# Substitutions in an antibody Fv against a CopY family regulator

The target is a CopY family transcriptional regulator from unclassified Theionarchaea, possibly a single domain: MFQWHKFSPDEKGIKKILGPLESAIMQIMWEEEISSARDVYEIMRKKDKDTRRSTISIMMNRLCDRGLLDRRSEKGKGGDRYVYTVRIAKEEFSQAVVSKVMRGLLETFQDATLQYVRNHLSEKL

The starting antibody Fv is: VH: QVQLVQSGAEVKKPGSSVKVSCKASGGYFHVSSISWVRQAPGQGLEWMGGIYILDDITNYAQKFQGRVTITADESTSTAYMELSSLRSEDTAVYYCARGRGADNFTLLLVWGKGTTVTVSS VL: QSVLTQPPSVSAAPGQKVTISCSGSSSNIGSNYVSWYQQLPGTAPKLLIYDDEYRPSGIPDRFSGSKSGTSATLGITGLQTGDEADYYCGTADDSDGIQMVFGGGTKLTVL

Folding the sequences together gives this model.
């Protein structure tokens, strides 16, 4: 499982759960599945020229520590480098977030949560 | 998810050239590598060469050096392979495949469906 | 002619295990990561195993890879009729610049 502590409902998309940079990196990694910090940096800097490679490397290692990515070393130009892979698929991430948020709502606001689901389930389906 | 869509089948005469296209969708084309692999009828896979798009680095199999040209157009997310001086032995299915980023043409993560090229007199 | 040597065919019954060998040299398998590709009849190849032993997303764990010295092995357990295909090993060869090389392919028949 991966680690997270904050849900920000007013943010857009997965920024509700991850910081802006972490969100951008994870969206790239879910598309690429296997990548390096260099390649992620080159993708990111095309959108934001102020992006620094060291910042991307640090954040990708933090995503590994949080259980979202895995890494391993491999030989490359200029010595060893890390290859990063997705540890938690996008679908698994979504299910884990929904589970944790819904469990919290049911524990704290059971009647209101159940009433909301009951009232909106038939209309949303 | 990365997908590769290749151009349609070609019938060519000996001595002519063929140019096969490979359009990528999904993923990030500008940091991609694209390899070309062919397969003659009833035969195995044969690597022809590849391109790493960001640095515009190409590498060709020795067998095809001088006859093959691999290029990419980032604006259309399309890679091309052109094979010249065609002979009947060049009759094959030509695949493009996406590799893992910089300097790694040798891991082929996603494959196109192939383009049949027939060389006949 | 292929630089890497694979048996031309292997067979086993449904539910059984099969292994497919891939023999090379110090300039290819001995120095570089090995990948394995499955080609179902009439289709393009698909990656099964990369970097000697890792499965991409969507490949079941009954497919495994290993390497020892200049030889690599693809293992398939719980054989299904849908596993009938040609299987290719691939790797870099450093002997004359960086080239990609493939084995000659192994036809798997599930009896």

Numbering is sequential along each chain. All structures and binding effects here are computed, not measured.

The site spans the target's helices, strands and loops. Heavy-chain CDR-H1 lies against helical target residues I28, E31, E32, I43 and K46. CDR-H3 and the light chain meet the target's loop residue I34 and strand residues R72 and E74. Each mutant is compared with its parent, the best design so far.

## Light-chain Y33T/Y50F

Q: What does light-chain Y33T/Y50F do?

A: It is predicted to bind about as well as the parent, which stays. In CDR-L1, threonine loses the tyrosine's packing on target E74. Framework F50 still rests on target I34 and adds T85, suggesting that the hydroxyl there is dispensable.

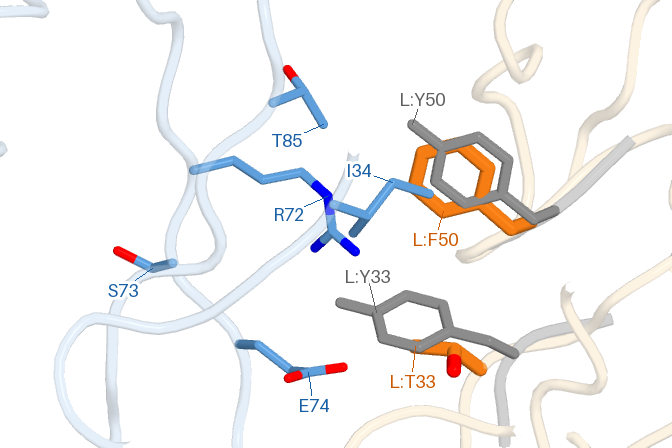
Light-chain Y33T/Y50F near target I34, E74 and T85, with old side chains gray, new ones orange and target residues blue. Dashes in these pictures mark polar contacts in a single prediction; some don't hold up in repeat predictions, and the text doesn't count them.

## Heavy-chain L54P/A102I

Q: How does heavy-chain L54P/A102I fare?

A: It is expected to be a far weaker binder, and no reliable pose emerges. In the parent, L54 of CDR-H2 packs against target E42, while A102 of CDR-H3 grazes target R38 and D39. Proline could distort its loop, or isoleucine could crowd the interface.

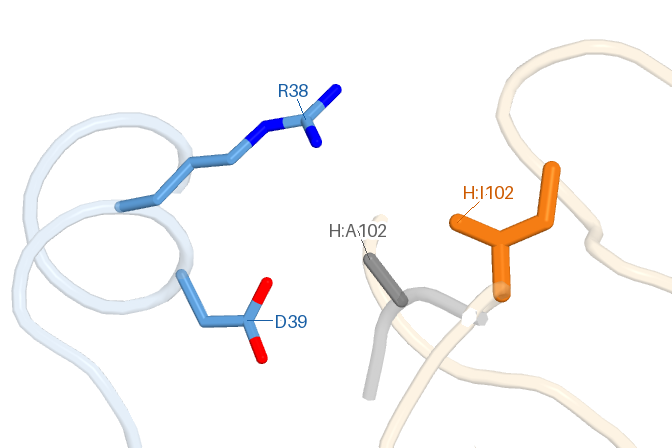
Heavy-chain A102I near target R38 and D39.

## Heavy-chain G26R and light-chain Y50V

Q: What happens with heavy-chain G26R and light-chain Y50V?

A: The calculation strongly disfavors the pair and cannot place it confidently. G26 in CDR-H1 only brushes target E31, whereas Y50 covers target I34. Valine may be too short to replace that ring, though the arginine could also be responsible.

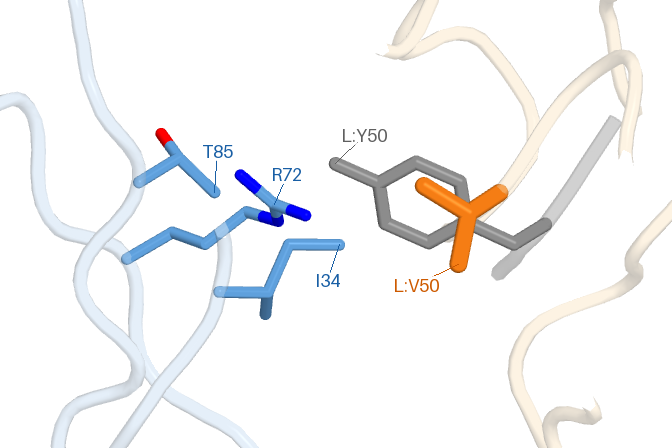
Light-chain Y50V near target I34, R72 and T85.

## Heavy-chain D55Q/G101Y

Q: What about heavy-chain D55Q/G101Y?

A: This mutant is predicted to bind more weakly, with an uncertain pose. Glutamine removes the charge behind CDR-H2's salt bridge to target R38. Tyrosine adds bulk in CDR-H3, where glycine just reaches target D39. Either could contribute.

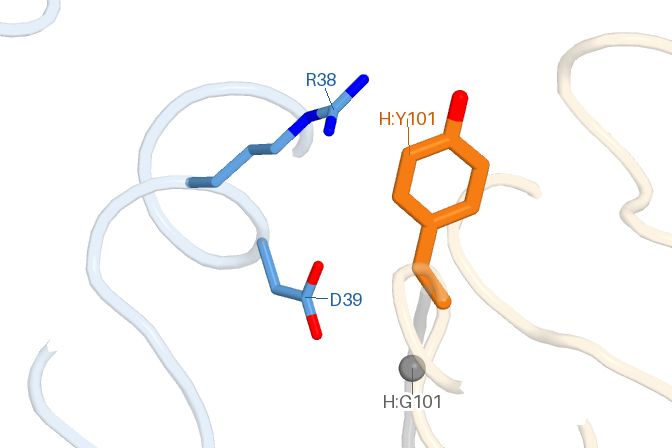
Heavy-chain G101Y near target R38 and D39.

## Heavy-chain A102I

Q: What does heavy-chain A102I do alone?

A: Predicted binding is essentially unchanged, and the parent stays. Isoleucine turns a glancing contact with target R38 into packing. Its tolerance here suggests that the L54P/A102I result came from the proline or the combination.

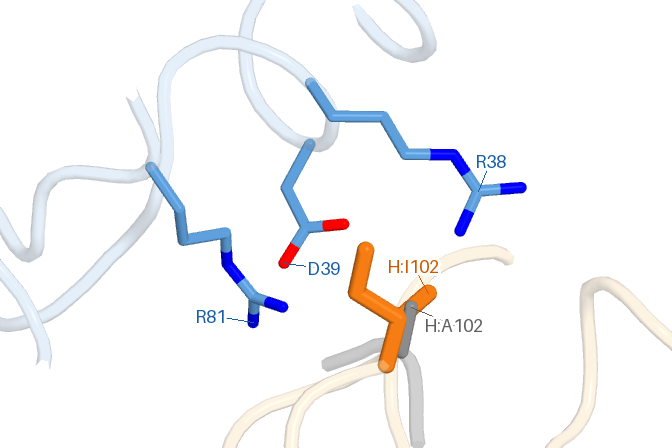
Heavy-chain A102I near target R38, D39 and R81.

## Heavy-chain Y28M/I57Y

Q: How does heavy-chain Y28M/I57Y compare?

A: It is predicted to bind far worse and has no dependable pose. Y28 in CDR-H1 nestles among target I28, E31, E32 and I43, while I57 in CDR-H2 hardly reaches target K77. Flexible methionine may replace the broad ring poorly, but the substitutions are not separated.

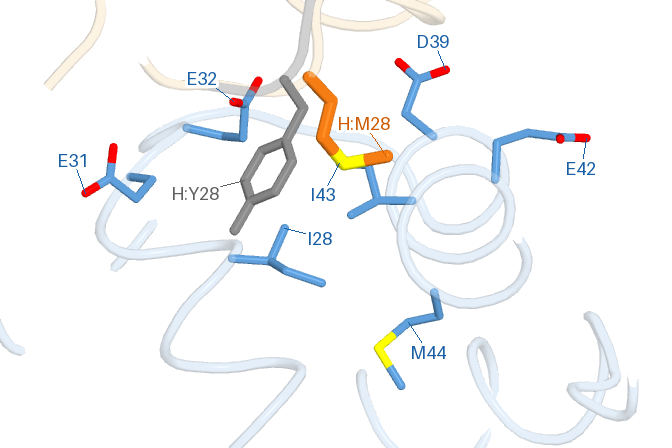
Heavy-chain Y28M, laid onto the parent's pose, near target I28, E31, E32 and I43.

## Heavy-chain A102R and light-chain Y50W

Q: What follows from heavy-chain A102R with light-chain Y50W?

A: The pair is predicted to bind more tightly and becomes the parent. W50 extends the packing from target I34 to T85, plausibly through its larger ring. R102 makes a backbone hydrogen bond to target E74 and lies against target K75 despite their like charges.

Heavy-chain Y52 and N104 gain hydrogen bonds to target D39 and R81, respectively, and heavy-chain R100 moves its salt bridge from target E74 to E32. Heavy-chain Y28 loses its backbone hydrogen bond, and light-chain Y33 its packing. Neither substitution can be credited alone.

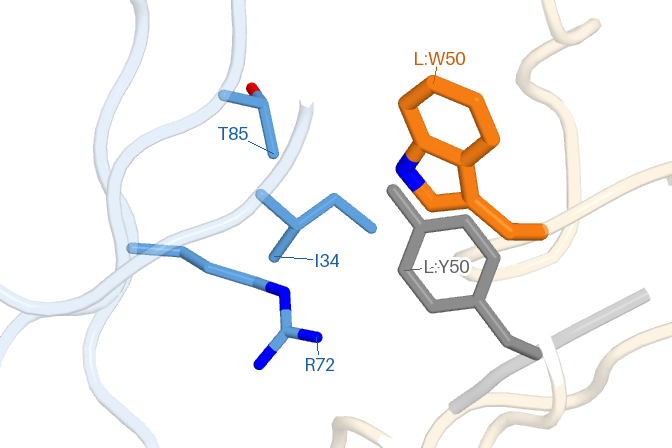
Light-chain Y50W near target I34, R72 and T85.

## Light-chain P56R

Q: What is the effect of light-chain P56R?

A: The calculation favors it, and it is carried forward. Proline in CDR-L2 has no lasting target contact, whereas arginine packs against target E33 and forms a salt bridge with it. This charge pairing probably explains the gain. Heavy-chain H30 also gains a hydrogen bond to the backbone of target E42, while CDR-H3 loses contacts with target K77 and R81.

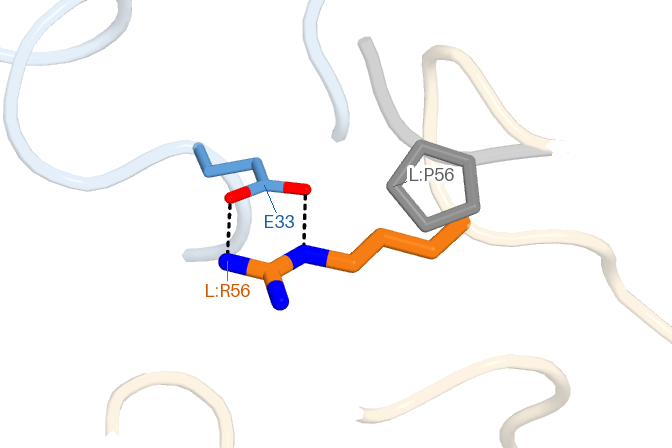
Light-chain P56R near target E33.

## Heavy-chain R102W

Q: What does heavy-chain R102W change?

A: The calculation rates it about level with the parent, so arginine stays. In this parent, R102 no longer holds a steady contact. Tryptophan lies against target S35, S36, R81 and V83 and hydrogen-bonds to D39, yet these additions bring no predicted benefit.

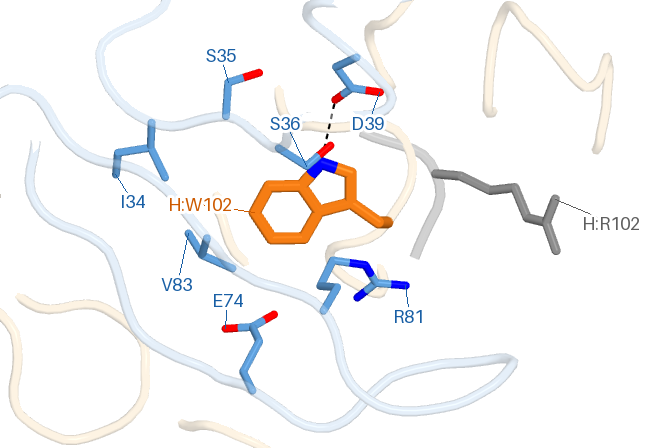
Heavy-chain R102W near target S35, S36, D39, R81 and V83.

## Heavy-chain G26Y/D55N

Q: How does heavy-chain G26Y/D55N fare?

A: It is expected to be a comparable binder and is not adopted. Y26 packs against target E31, but neighboring heavy-chain G27 loses its backbone hydrogen bond to that residue. N55 gives up the salt bridge to target R38. The changes may offset one another, or each may matter little.

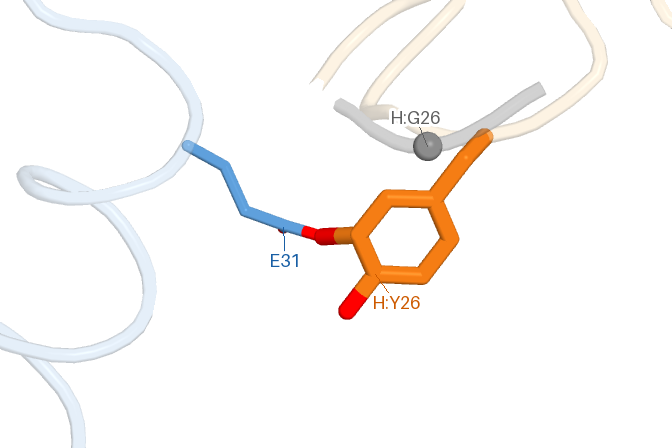
Heavy-chain G26Y near target E31.

## Heavy-chain S33V/F105W

Q: What happens with heavy-chain S33V/F105W?

A: This mutant is expected to be a stronger binder and becomes the parent. Neither position, in CDR-H1 and CDR-H3 respectively, touches the target steadily before or after, so direct contacts do not explain the result. The larger, more hydrophobic side chains might reshape the loops.

Heavy-chain D103 gains a backbone hydrogen bond to target R81, and light-chain D94 a salt bridge to target K77. Heavy-chain H30 loses its hydrogen bond to target E42, and heavy-chain D55 its bridge to target R38.

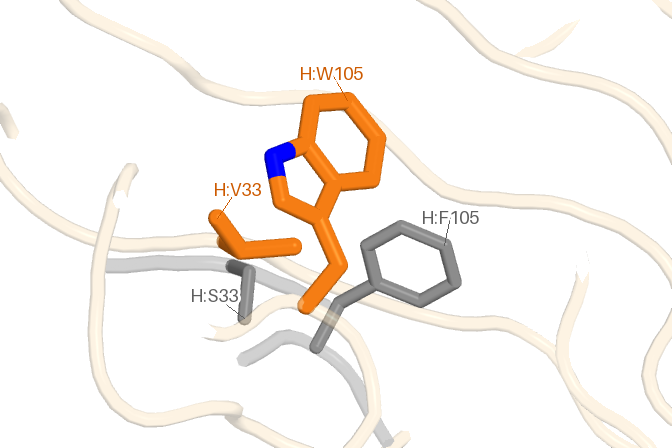
Heavy-chain S33V/F105W, with no target residue close enough to be drawn.

## Heavy-chain H30G

Q: What does heavy-chain H30G do?

A: Predicted binding hardly moves, and histidine stays. Glycine gives up this CDR-H1 position's packing on target I43 and K46, only skimming the latter. Heavy-chain V31 and G101 gain contacts with target D39, which may compensate.

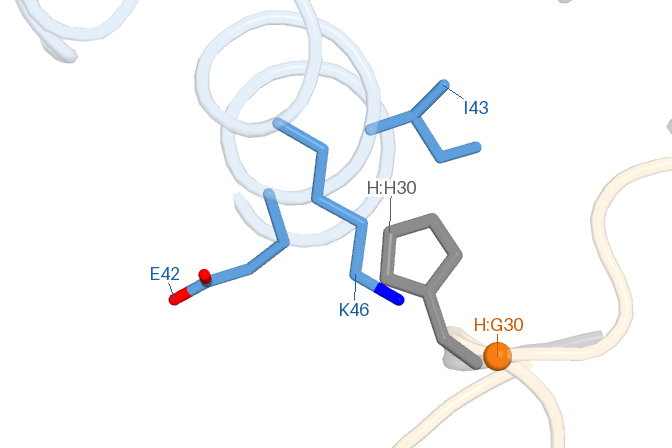
Heavy-chain H30G near target E42, I43 and K46.

## Heavy-chain Y52Q

Q: What about heavy-chain Y52Q?

A: The calculation has no clear preference, so the parent remains. Neither side chain at this CDR-H2 position keeps a steady target contact here. Heavy-chain R102 gains a salt bridge to target E42 while heavy-chain D103 lets go of target R81, perhaps an even exchange.

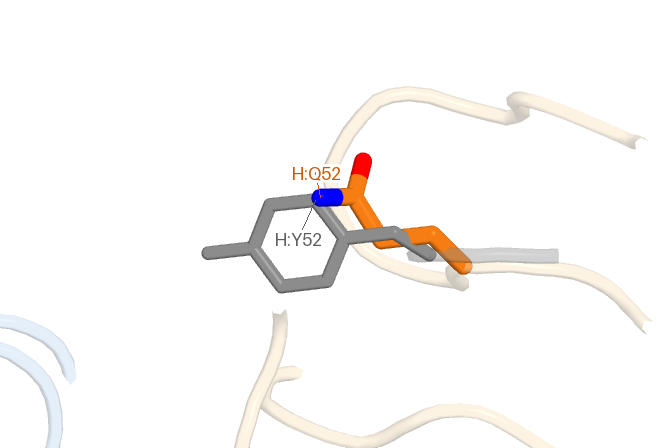
Heavy-chain Y52Q, with no target residue close enough to be drawn.

## Light-chain Y33P

Q: What is the effect of light-chain Y33P?

A: It is predicted to bind worse and is dropped. In this parent, Y33 packs on target E74 and hydrogen-bonds to the backbone of target K75. Proline only grazes E74, and light-chain D51 also loses its packing there. Since threonine was tolerated in an earlier pairing, the cost may reflect proline's rigidity or a hydrogen bond absent from the starting design.

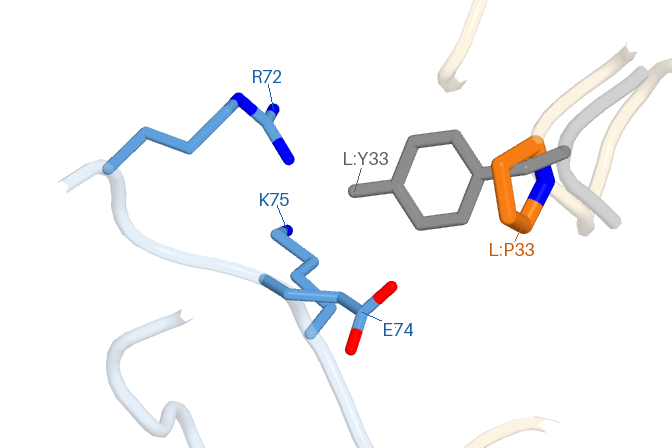
Light-chain Y33P near target R72, E74 and K75.

## Heavy-chain G27E/Y28K

Q: How does heavy-chain G27E/Y28K compare?

A: It is expected to be a much weaker binder and is set aside. E27 trades a backbone hydrogen bond to target E31 for a salt bridge to target K47. K28 bridges to target E31 and E32 and still packs on E32 and I43, but loses target I28 and the backbone hydrogen bond to E32 seen in this parent. Light-chain R56 also loses packing on target E33. Exposed salt bridges may not repay the loss of the ring and of glycine's flexibility.

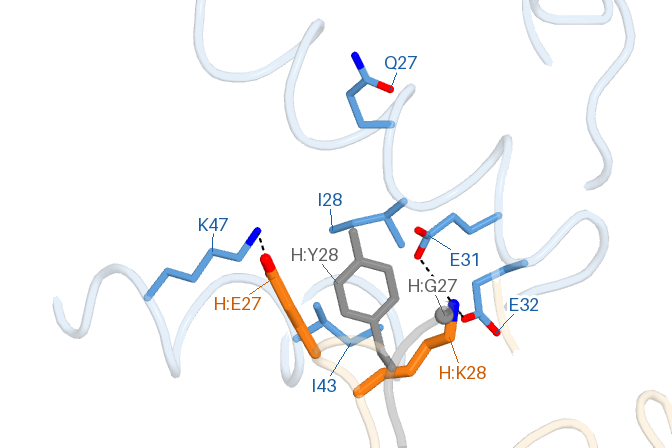
Heavy-chain G27E/Y28K near target I28, E31, E32, I43 and K47.

## The resulting design

The best design combines heavy-chain S33V/A102R/F105W with light-chain Y50W/P56R. It is predicted to bind far better than the start, with a moderately confident interface.

Its sequence is: VH: QVQLVQSGAEVKKPGSSVKVSCKASGGYFHVSVISWVRQAPGQGLEWMGGIYILDDITNYAQKFQGRVTITADESTSTAYMELSSLRSEDTAVYYCARGRGRDNWTLLLVWGKGTTVTVSS VL: QSVLTQPPSVSAAPGQKVTISCSGSSSNIGSNYVSWYQQLPGTAPKLLIWDDEYRRSGIPDRFSGSKSGTSATLGITGLQTGDEADYYCGTADDSDGIQMVFGGGTKLTVL

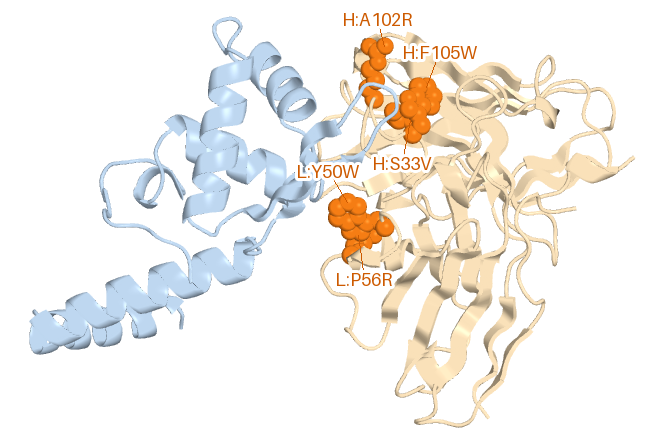
The final complex, with the target pale blue, the binder pale orange and side chains that differ from the start as orange spheres.

## What this target wants from a binder

The predictions favor aromatic side chains at heavy-chain 28, over target I28 and I43, and at light-chain 50, over target I34, V83 and T85, although both were only tested in pairs. They also favor keeping heavy-chain G27, whose backbone bonds to target E31, and light-chain Y33 beside target E74 and K75.

The best-isolated predicted gain is arginine at light-chain 56, facing target E33. Heavy-chain R98 and R100 likewise pair with target E32 and E74. Acidic heavy-chain D103, light-chain D51 and light-chain D94 meet target R38, R72 and K77, respectively. Heavy-chain V33 and W105 are favored together, apparently indirectly, while heavy-chain 30, 52 and 102 tolerate change.

The calculations argue against proline at light-chain 33 and probably heavy-chain 54, against trading the key rings for smaller or charged side chains, and against assuming that extra contacts mean tighter binding.